# Mutating a minibinder against a STAS/SEC14 domain-containing protein

The target is a STAS/SEC14 domain-containing protein from Aliikangiella coralliicola.

Target sequence: MFMEMNYDIEIKKECEIMIVRISGCLNNTTVVELIDAIQKTQDRKKNYHRLYDLTQVELEITIKDFDFVLSHAWEKFNVAGVEHRVAFVAQDEFTLMLLDLYKTQSRKYAFHYVEYFENESDAIQWLQETD

Starting binder sequence: QPTEETQRRRFKKVLRELAENNPQLYSMALYFYFRYLARRNGGGVDPSDVDPDDFNPKDVDLGFLAFALSTDDEDDEEFLRFLRRRQ

The two are predicted to dock like this:
């Protein structure tokens, strides 16, 4: 069965947010492709907070995959002492469950803050909060 | 959008796997399953006022679950027995 992942990357420079809208199949292989694509667009001196829109995605990532996904993302985006906020947007209850479990497991990574939301405006508001 | 049958099947699979492999996360996953059922059936205990981290599976109304899952599906009956064993 052929499954294709598609994404669109929008950078809102004024608020230093990168919005990634994803559709199709998201699994361990396509997550790596996505992270690589984000790395090519990101200014290394400007570490934007990220919003992932998962409202159109078919998740094939399971709980067993979370350590792989978290460690890979952390290795690619971690900058020592720089806080990174990652917001996910989803409306499907099963996806929200997976995101909550992912958030819970993310707590072992320093300076990496994960949150999930049911709408984009709440996610953007949270990403703009400075602590 | 996945059908309701597909969604229930996905939840049950994850809950069974977590019960065996990660009981700590089982309670958090069960929270979302009950919230899903409550929102679909319009009744029973809706855990929306409780954070997933604070959810206690002991507080689950198994009568509501039996009603919410009342179908001719033998998998639902087996799943209710699975949930009762863990409470």
């Amino acid at each position: 069965m052929f499954m294709e992942m598609n994404y669109d990357i929008e950078i809102k420079k004024e608020c230093e947010i990168m919005i990634v809208r994803i559709s199709g199949c998201l699994n361990n292989t396509t997550v790596v492709e996505l992270i690589d694509a984000i790395q090519k667009t990101q200014d290394r001196k400007k570490n934007y907070h990220r919003l992932y829109d998962l409202t159109q995605v078919e998740l094939e990532i399971t709980i067993k995959d979370f350590d792989f996904v978290l460690s890979h993302a952390w290795e690619k985006f971690n900058v020592a002492g720089v806080e990174h906020r990652v917001a996910f947007v989803a409306q499907d209850e099963f996806t929200l469950m997976l995101l909550d479990l992912y958030k819970t497991q993310s707590r072992k990574y320093a300076f990496h803050y994960v949150e999930y939301f049911e709408n984009e405006s709440d996610a953007i508001q949270w990403l703009q909060e400075t602590d | 959008q996945p059908t309701e049958e597909t969604q229930r099947r996905r939840f049950k699979k994850v809950l069974r796997e977590l019960a065996e492999n990660n009981p700590q996360l089982y309670s958090m996953a069960l929270y979302f399953y009950f919230r899903y059922l409550a929102r679909r059936n319009g009744g029973g205990v809706d855990p929306s006022d409780v954070d997933p981290d604070d959810f206690n599976p002991k507080d689950v109304d198994l009568g509501f679950l039996a009603f919410a899952l009342s179908t001719d599906d033998e998998d639902d009956e087996e799943f209710l027995r699975f949930l009762r064993r863990r409470q």

Every structure here, and every gain, loss or tie, is a computational estimate rather than a measurement.

## Trial 1: L to Y at position 25, R to E at position 35

Is this variant a stronger or weaker candidate than the starting binder?

Prediction: Far weaker, it seems. The starting binder remains the incumbent.

In the binder's second helix, L25 rests against target L101 and T104, while R35 forms salt bridges with target E93 and E118. The variant cannot be placed reliably. Glutamate would plausibly repel those acids, though the bulkier tyrosine may contribute.

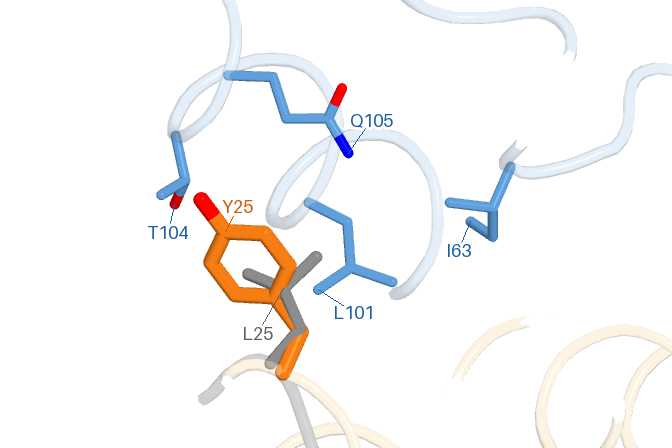
L to Y at position 25, with the old side chain gray, the new one orange, and target I63, L101, T104 and Q105 blue. The close-ups each come from a single predicted structure, whose polar contacts are dashed; a bond that most other predictions lack is treated as absent in the text.

## Trial 2: Q to G at position 1, Y to F at position 36

What is the verdict: tighter, looser or the same binding?

Prediction: Tighter. Both mutations enter the incumbent.

Binder Q1 has no lasting contact, whereas G1 makes a backbone-to-backbone hydrogen bond with target T55. Binder P2 and Q7 now lie against target D92, and Q7 moves its hydrogen bond from D92 to target E93's backbone. Either ring at binder position 36 touches E93. Glycine's flexibility may help the terminus settle, but neither mutation is tested alone.

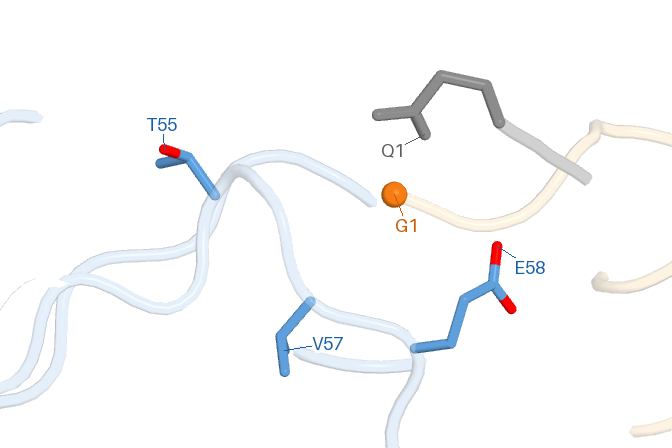
Q to G at position 1 near target T55, V57 and E58, with the old binder overlaid on the new pose.

## Trial 3: L to F at position 18, F to H at position 32

Can this variant be ordered without fear of losing binding?

Prediction: No, binding likely drops sharply. The incumbent stays.

Binder position 18, in the first helix, touches target I63 either way. Binder F32 covers target L96, M97 and D100, but H32 finds no stable partner. The pose shifts, and binder G1, P2 and Q7 lose contacts. Polar histidine may suit this largely greasy patch poorly, although F18 could share the blame.

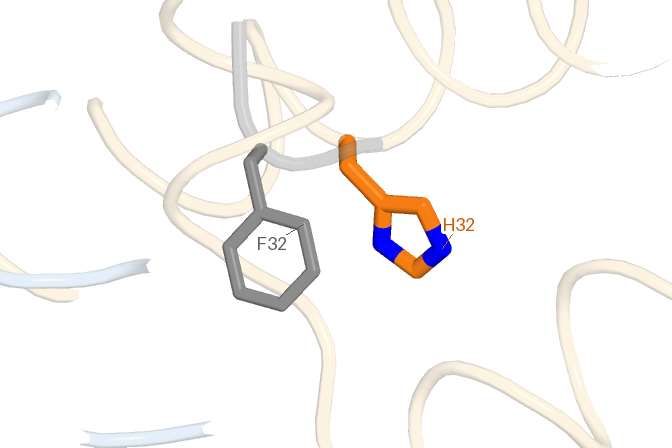
F to H at position 32, with the old binder overlaid on the new pose and no target residue close enough to draw.

## Trial 4: P to L at position 2, M to Q at position 28

Is this version a better binder than the incumbent?

Prediction: Yes, it is better. Both mutations are carried forward.

Binder P2 touches only target D92. L2 also reaches target E58 and F94 and hydrogen-bonds to D92 through its backbone, which has the NH that proline lacks. Binder Q28 keeps methionine's contact with target L101, and its amide adds hydrogen bonds to target D100 and T104. Binder G1 gains a backbone bond with target V57, and binder R10 a salt bridge with target E60. Either mutation could drive the gain.

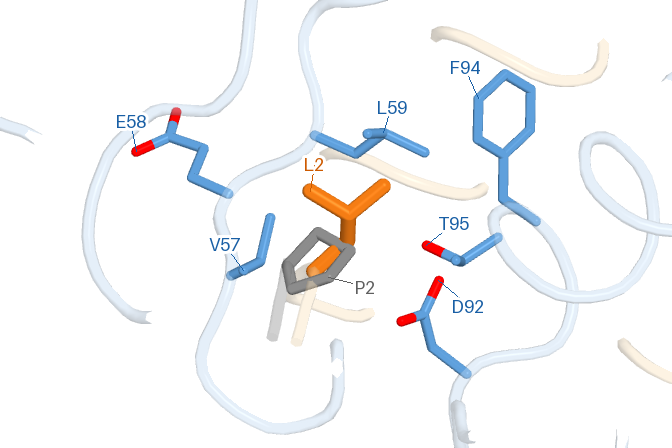
P to L at position 2, near target E58, D92 and F94.

## Trial 5: T to S at position 3

Is the effect on affinity positive, negative or null?

Prediction: Essentially null. The incumbent keeps T3.

Neither residue in this binder loop holds a contact with the target, so the lost methyl group probably matters little.

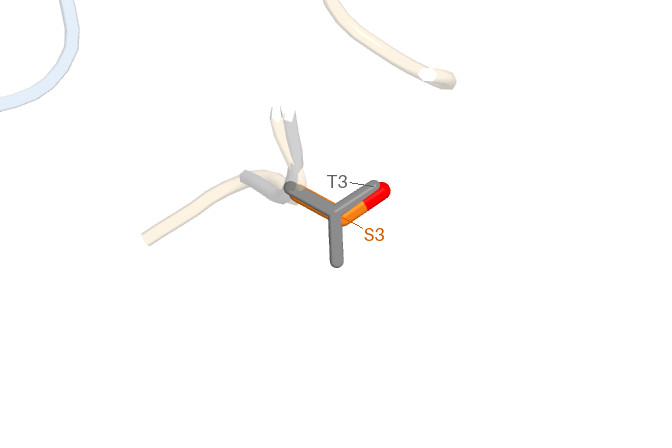
T to S at position 3, with no target residue close enough to draw.

## Trial 6: R to E at position 10, F to Y at position 32

Would this pair make a stronger or weaker candidate?

Prediction: Much weaker, it seems. Neither mutation is kept.

Binder R10, in the first helix, pairs with target E60, hydrogen-bonds to target L59's backbone and leans on target F94. Binder F32 contacts target L96, M97, D100 and Y116. No dependable pose emerges for the variant. The reversed charge may repel E60, and tyrosine's hydroxyl may crowd the ring's site.

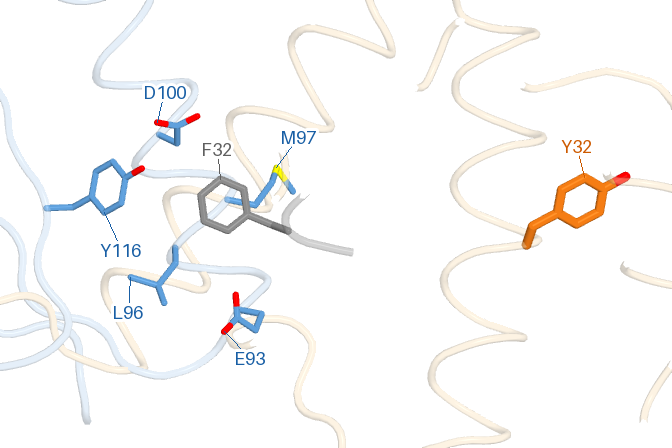
F to Y at position 32 near target L96, M97, D100 and Y116, with the variant overlaid on the earlier pose.

## Trial 7: L to F at position 2, F to Q at position 36

Is binding tighter, looser or unchanged?

Prediction: Looser. The incumbent stands.

Binder F2 keeps leucine's contact with target E58 but loses target D92 and F94, and binder G1's backbone bonds disappear. Binder Q36 still touches target E93. A rigid ring may unseat the terminus, though the glutamine's effect cannot be separated.

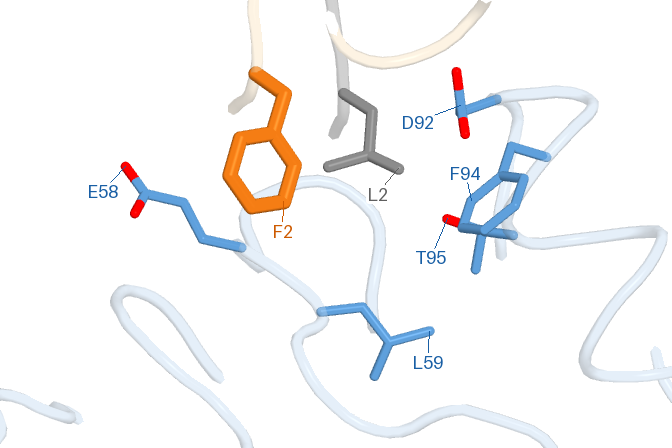
L to F at position 2, near target E58, D92 and F94.

## Trial 8: R to N at position 39

Is this mutation safe to order without losing binding?

Prediction: Yes, binding should hold steady. The incumbent retains R39.

In the binder's second helix, a salt bridge to target E93 becomes a hydrogen bond to the same residue. A neutral polar partner apparently suffices here.

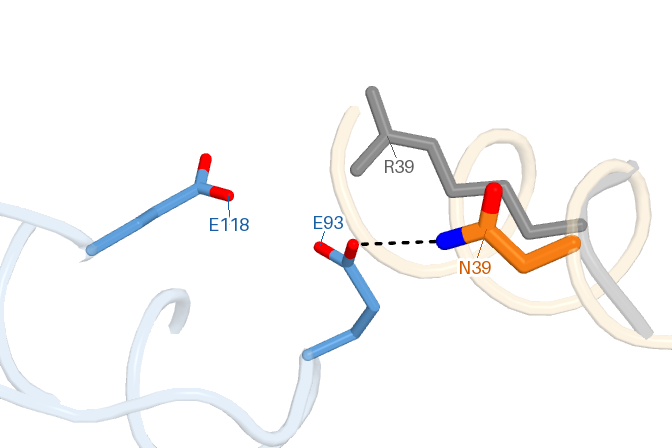
R to N at position 39, near target E93 and E118.

## Trial 9: L to M at position 2, F to H at position 11

Does this version outdo the incumbent?

Prediction: No, they are on par, and the incumbent stays.

Of leucine's partners, binder M2 keeps only target F94. Binder H11 gives up phenylalanine's contacts with target E93 and M97, but still touches F94 and hydrogen-bonds to its backbone. Binder R10 loses its bridge to target E60, while binder L25 reaches target T104. Gains and losses may cancel.

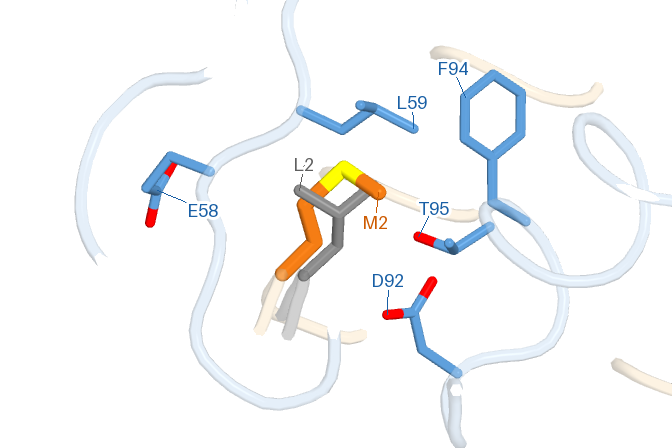
L to M at position 2, near target E58, D92 and F94.

## Trial 10: L to R at position 18, Q to W at position 28

Do these mutations have a positive, negative or null effect on affinity?

Prediction: Strongly negative. Both are dropped.

Binder L18 meets target I63, and binder Q28 hydrogen-bonds to target D100 and T104. The variant's placement is too uncertain to assign contacts. Arginine brings charge to a hydrophobic contact, and tryptophan replaces a slim amide with a bulky ring. Either could be responsible.

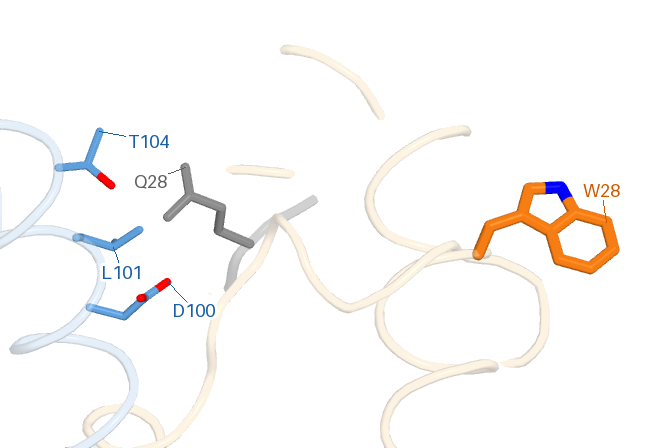
Q to W at position 28 near target D100, L101 and T104, with the variant overlaid on the earlier pose.

## Trial 11: A to P at position 29

Does proline make a stronger or weaker candidate?

Prediction: Far weaker, it seems. The incumbent keeps A29.

Binder P29 retains alanine's contact with target M97 and adds target L101, yet binder G1 and L2 lose their backbone hydrogen bonds. Proline probably distorts the second helix, disturbing how the distant terminus sits.

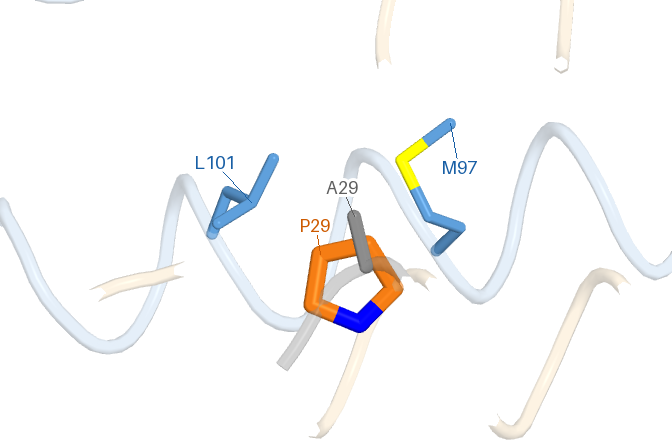
A to P at position 29, near target M97 and L101.

## Trial 12: F to I at position 34

Tighter, looser or the same?

Prediction: Tighter. I34 joins the incumbent.

Neither side chain at this second-helix position engages the target consistently, so the contacts do not explain the gain. An effect on the binder's own packing is possible.

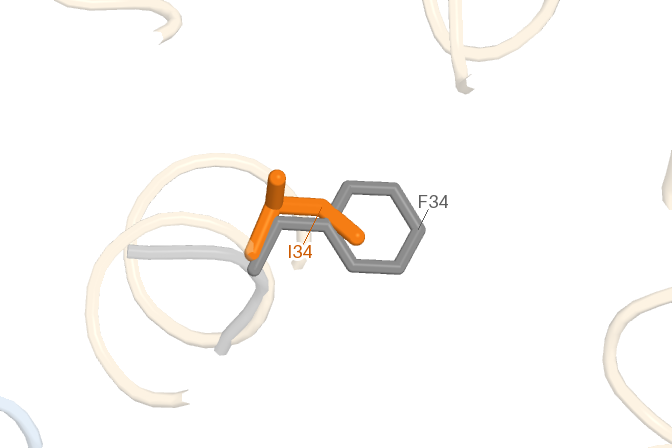
F to I at position 34, with no target residue close enough to draw.

## Trial 13: L to D at position 25, A to L at position 29

Could this pair be ordered without risk to binding?

Prediction: No, binding likely falls steeply. The incumbent is unchanged.

Binder positions 25 and 29 still touch target L101 and M97, respectively. However, the binder loop holding P52 and D53 loses its contacts with target D100 and R107. Aspartate may be costly beside a hydrophobic residue, and leucine may overfill alanine's space.

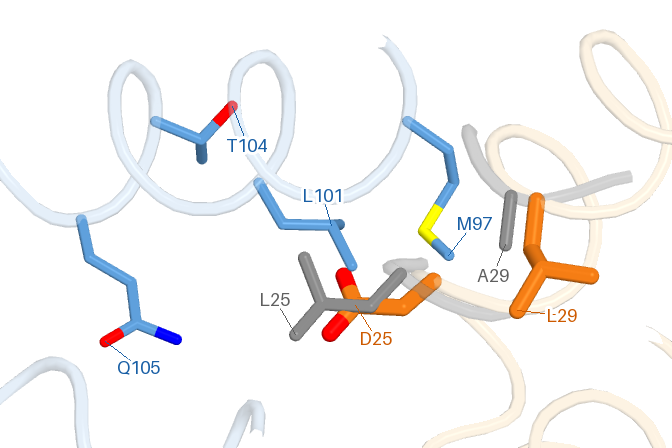
L to D at position 25 and A to L at position 29, near target M97, L101, T104 and Q105.

## Trial 14: R to N at position 10, P to H at position 52

Does this variant bind better than the incumbent?

Prediction: No, it is a poorer binder and is set aside.

Binder N10 still touches target F94 but loses arginine's links to target L59 and E60, probably for lack of reach and charge. Binder H52 keeps proline's contact with target D100 and adds a hydrogen bond. Binder D53 escapes D100's like charge but loses its salt bridge with target R107. The lost links may outweigh the gains.

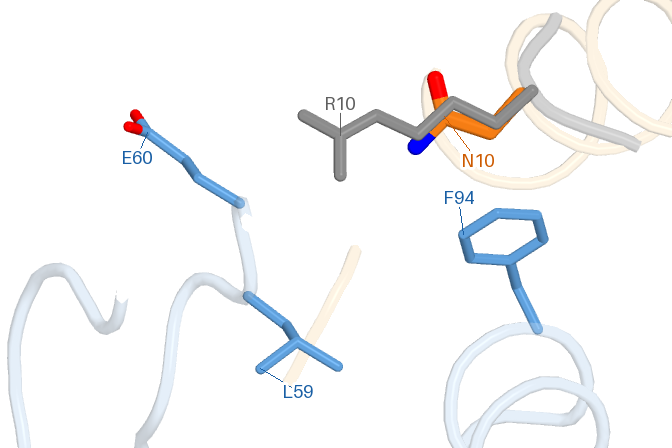
R to N at position 10, near target L59, E60 and F94.

## Trial 15: L to A at position 2, R to N at position 35

Is the effect on affinity positive, negative or null?

Prediction: Strongly negative. The incumbent holds.

Binder A2 loses all of leucine's contacts, and binder G1's backbone bonds go too. Binder N35 only grazes target E93, where arginine bridges both E93 and E118. Binder Q7 regains its hydrogen bond to target D92 and binder L25 reaches target T104, apparently too little to offset two shortened side chains.

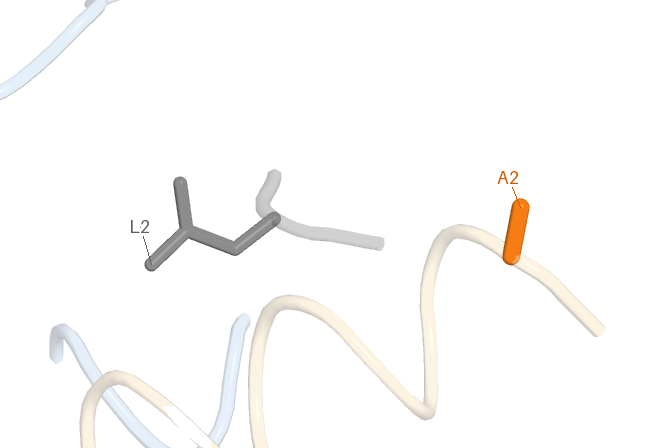
L to A at position 2, with the old binder overlaid on the new pose and no target residue close enough to draw.

## Trial 16: R to A at position 10, R to Y at position 39

Is this candidate stronger or weaker?

Prediction: Much weaker, it seems. Both arginines stay.

Binder A10 touches target F94 but cannot bond to target L59 or E60. Binder R39 bridges target E93 and E118 in the incumbent, whereas Y39 has no persistent contact. Losing polar links at two acidic sites together plausibly explains the drop.

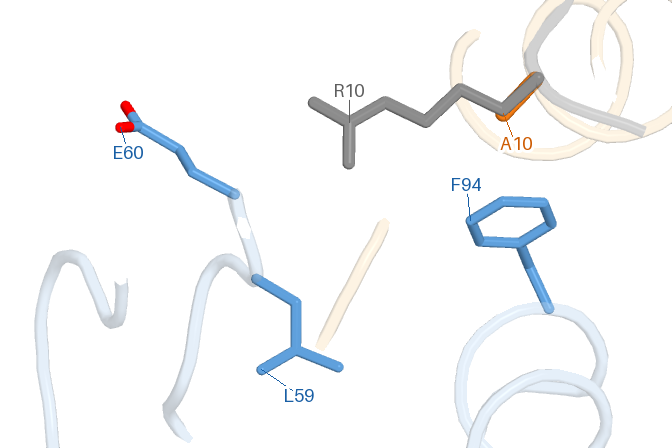
R to A at position 10, near target L59, E60 and F94.

## Trial 17: F to G at position 32

What is the verdict on binding: tighter, looser or the same?

Prediction: Looser. The incumbent keeps F32.

Binder G32 merely brushes target M97, giving up the ring's contacts with target L96, D100 and Y116. Binder Q28 gains a hydrogen bond to target D100's backbone, but binder P52 and D53 disengage. This lone mutation suggests that the ring matters, though glycine may also loosen the helix.

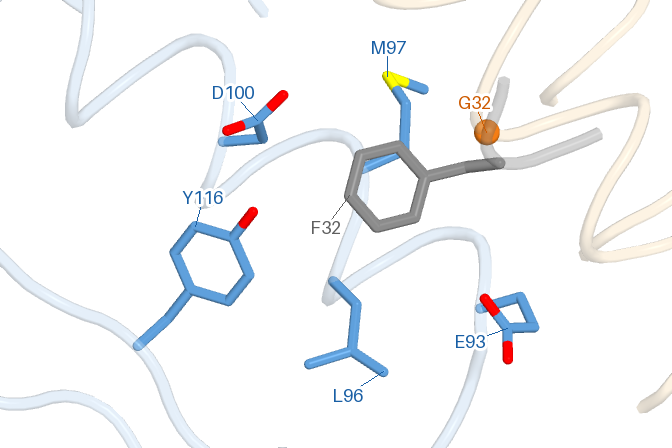
F to G at position 32, near target L96, M97, D100 and Y116.

## The best design

The incumbent from trial 12 is best overall, predicted to be far better than the start and to have a confidently modelled interface. It carries Q to G at position 1, P to L at position 2, M to Q at position 28, F to I at position 34 and Y to F at position 36.

Final sequence: GLTEETQRRRFKKVLRELAENNPQLYSQALYFYIRFLARRNGGGVDPSDVDPDDFNPKDVDLGFLAFALSTDDEDDEEFLRFLRRRQ

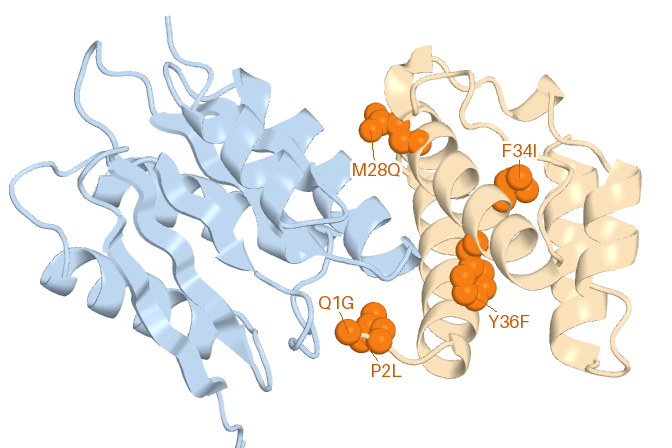
The final complex, with the target pale blue, the binder pale orange and the mutated side chains as orange spheres.

## What the target wants

The predictions favor hydrophobic cover for target F94, L96, M97, L101 and I63, supplied by binder F11, V14, L18, L25, A29 and F32. Phenylalanine fares best of the residues tried at position 32, and small alanine at position 29.

Around that patch, they favor binder R10 facing target L59 and E60, R35 facing target E93 and E118, and Q28 bonding to target D100 and T104. Binder position 39 accepts arginine or asparagine. At the terminus, they favor G1 pairing with the target's backbone, followed by a flexible hydrophobic residue such as leucine. Isoleucine is preferred at position 34, away from the target.

They disfavor proline at position 29 and glycine at position 32. On the less certain evidence of paired mutations, they also disfavor charge at positions 18 and 25, tryptophan at position 28, and acidic or short side chains at positions 10 and 35.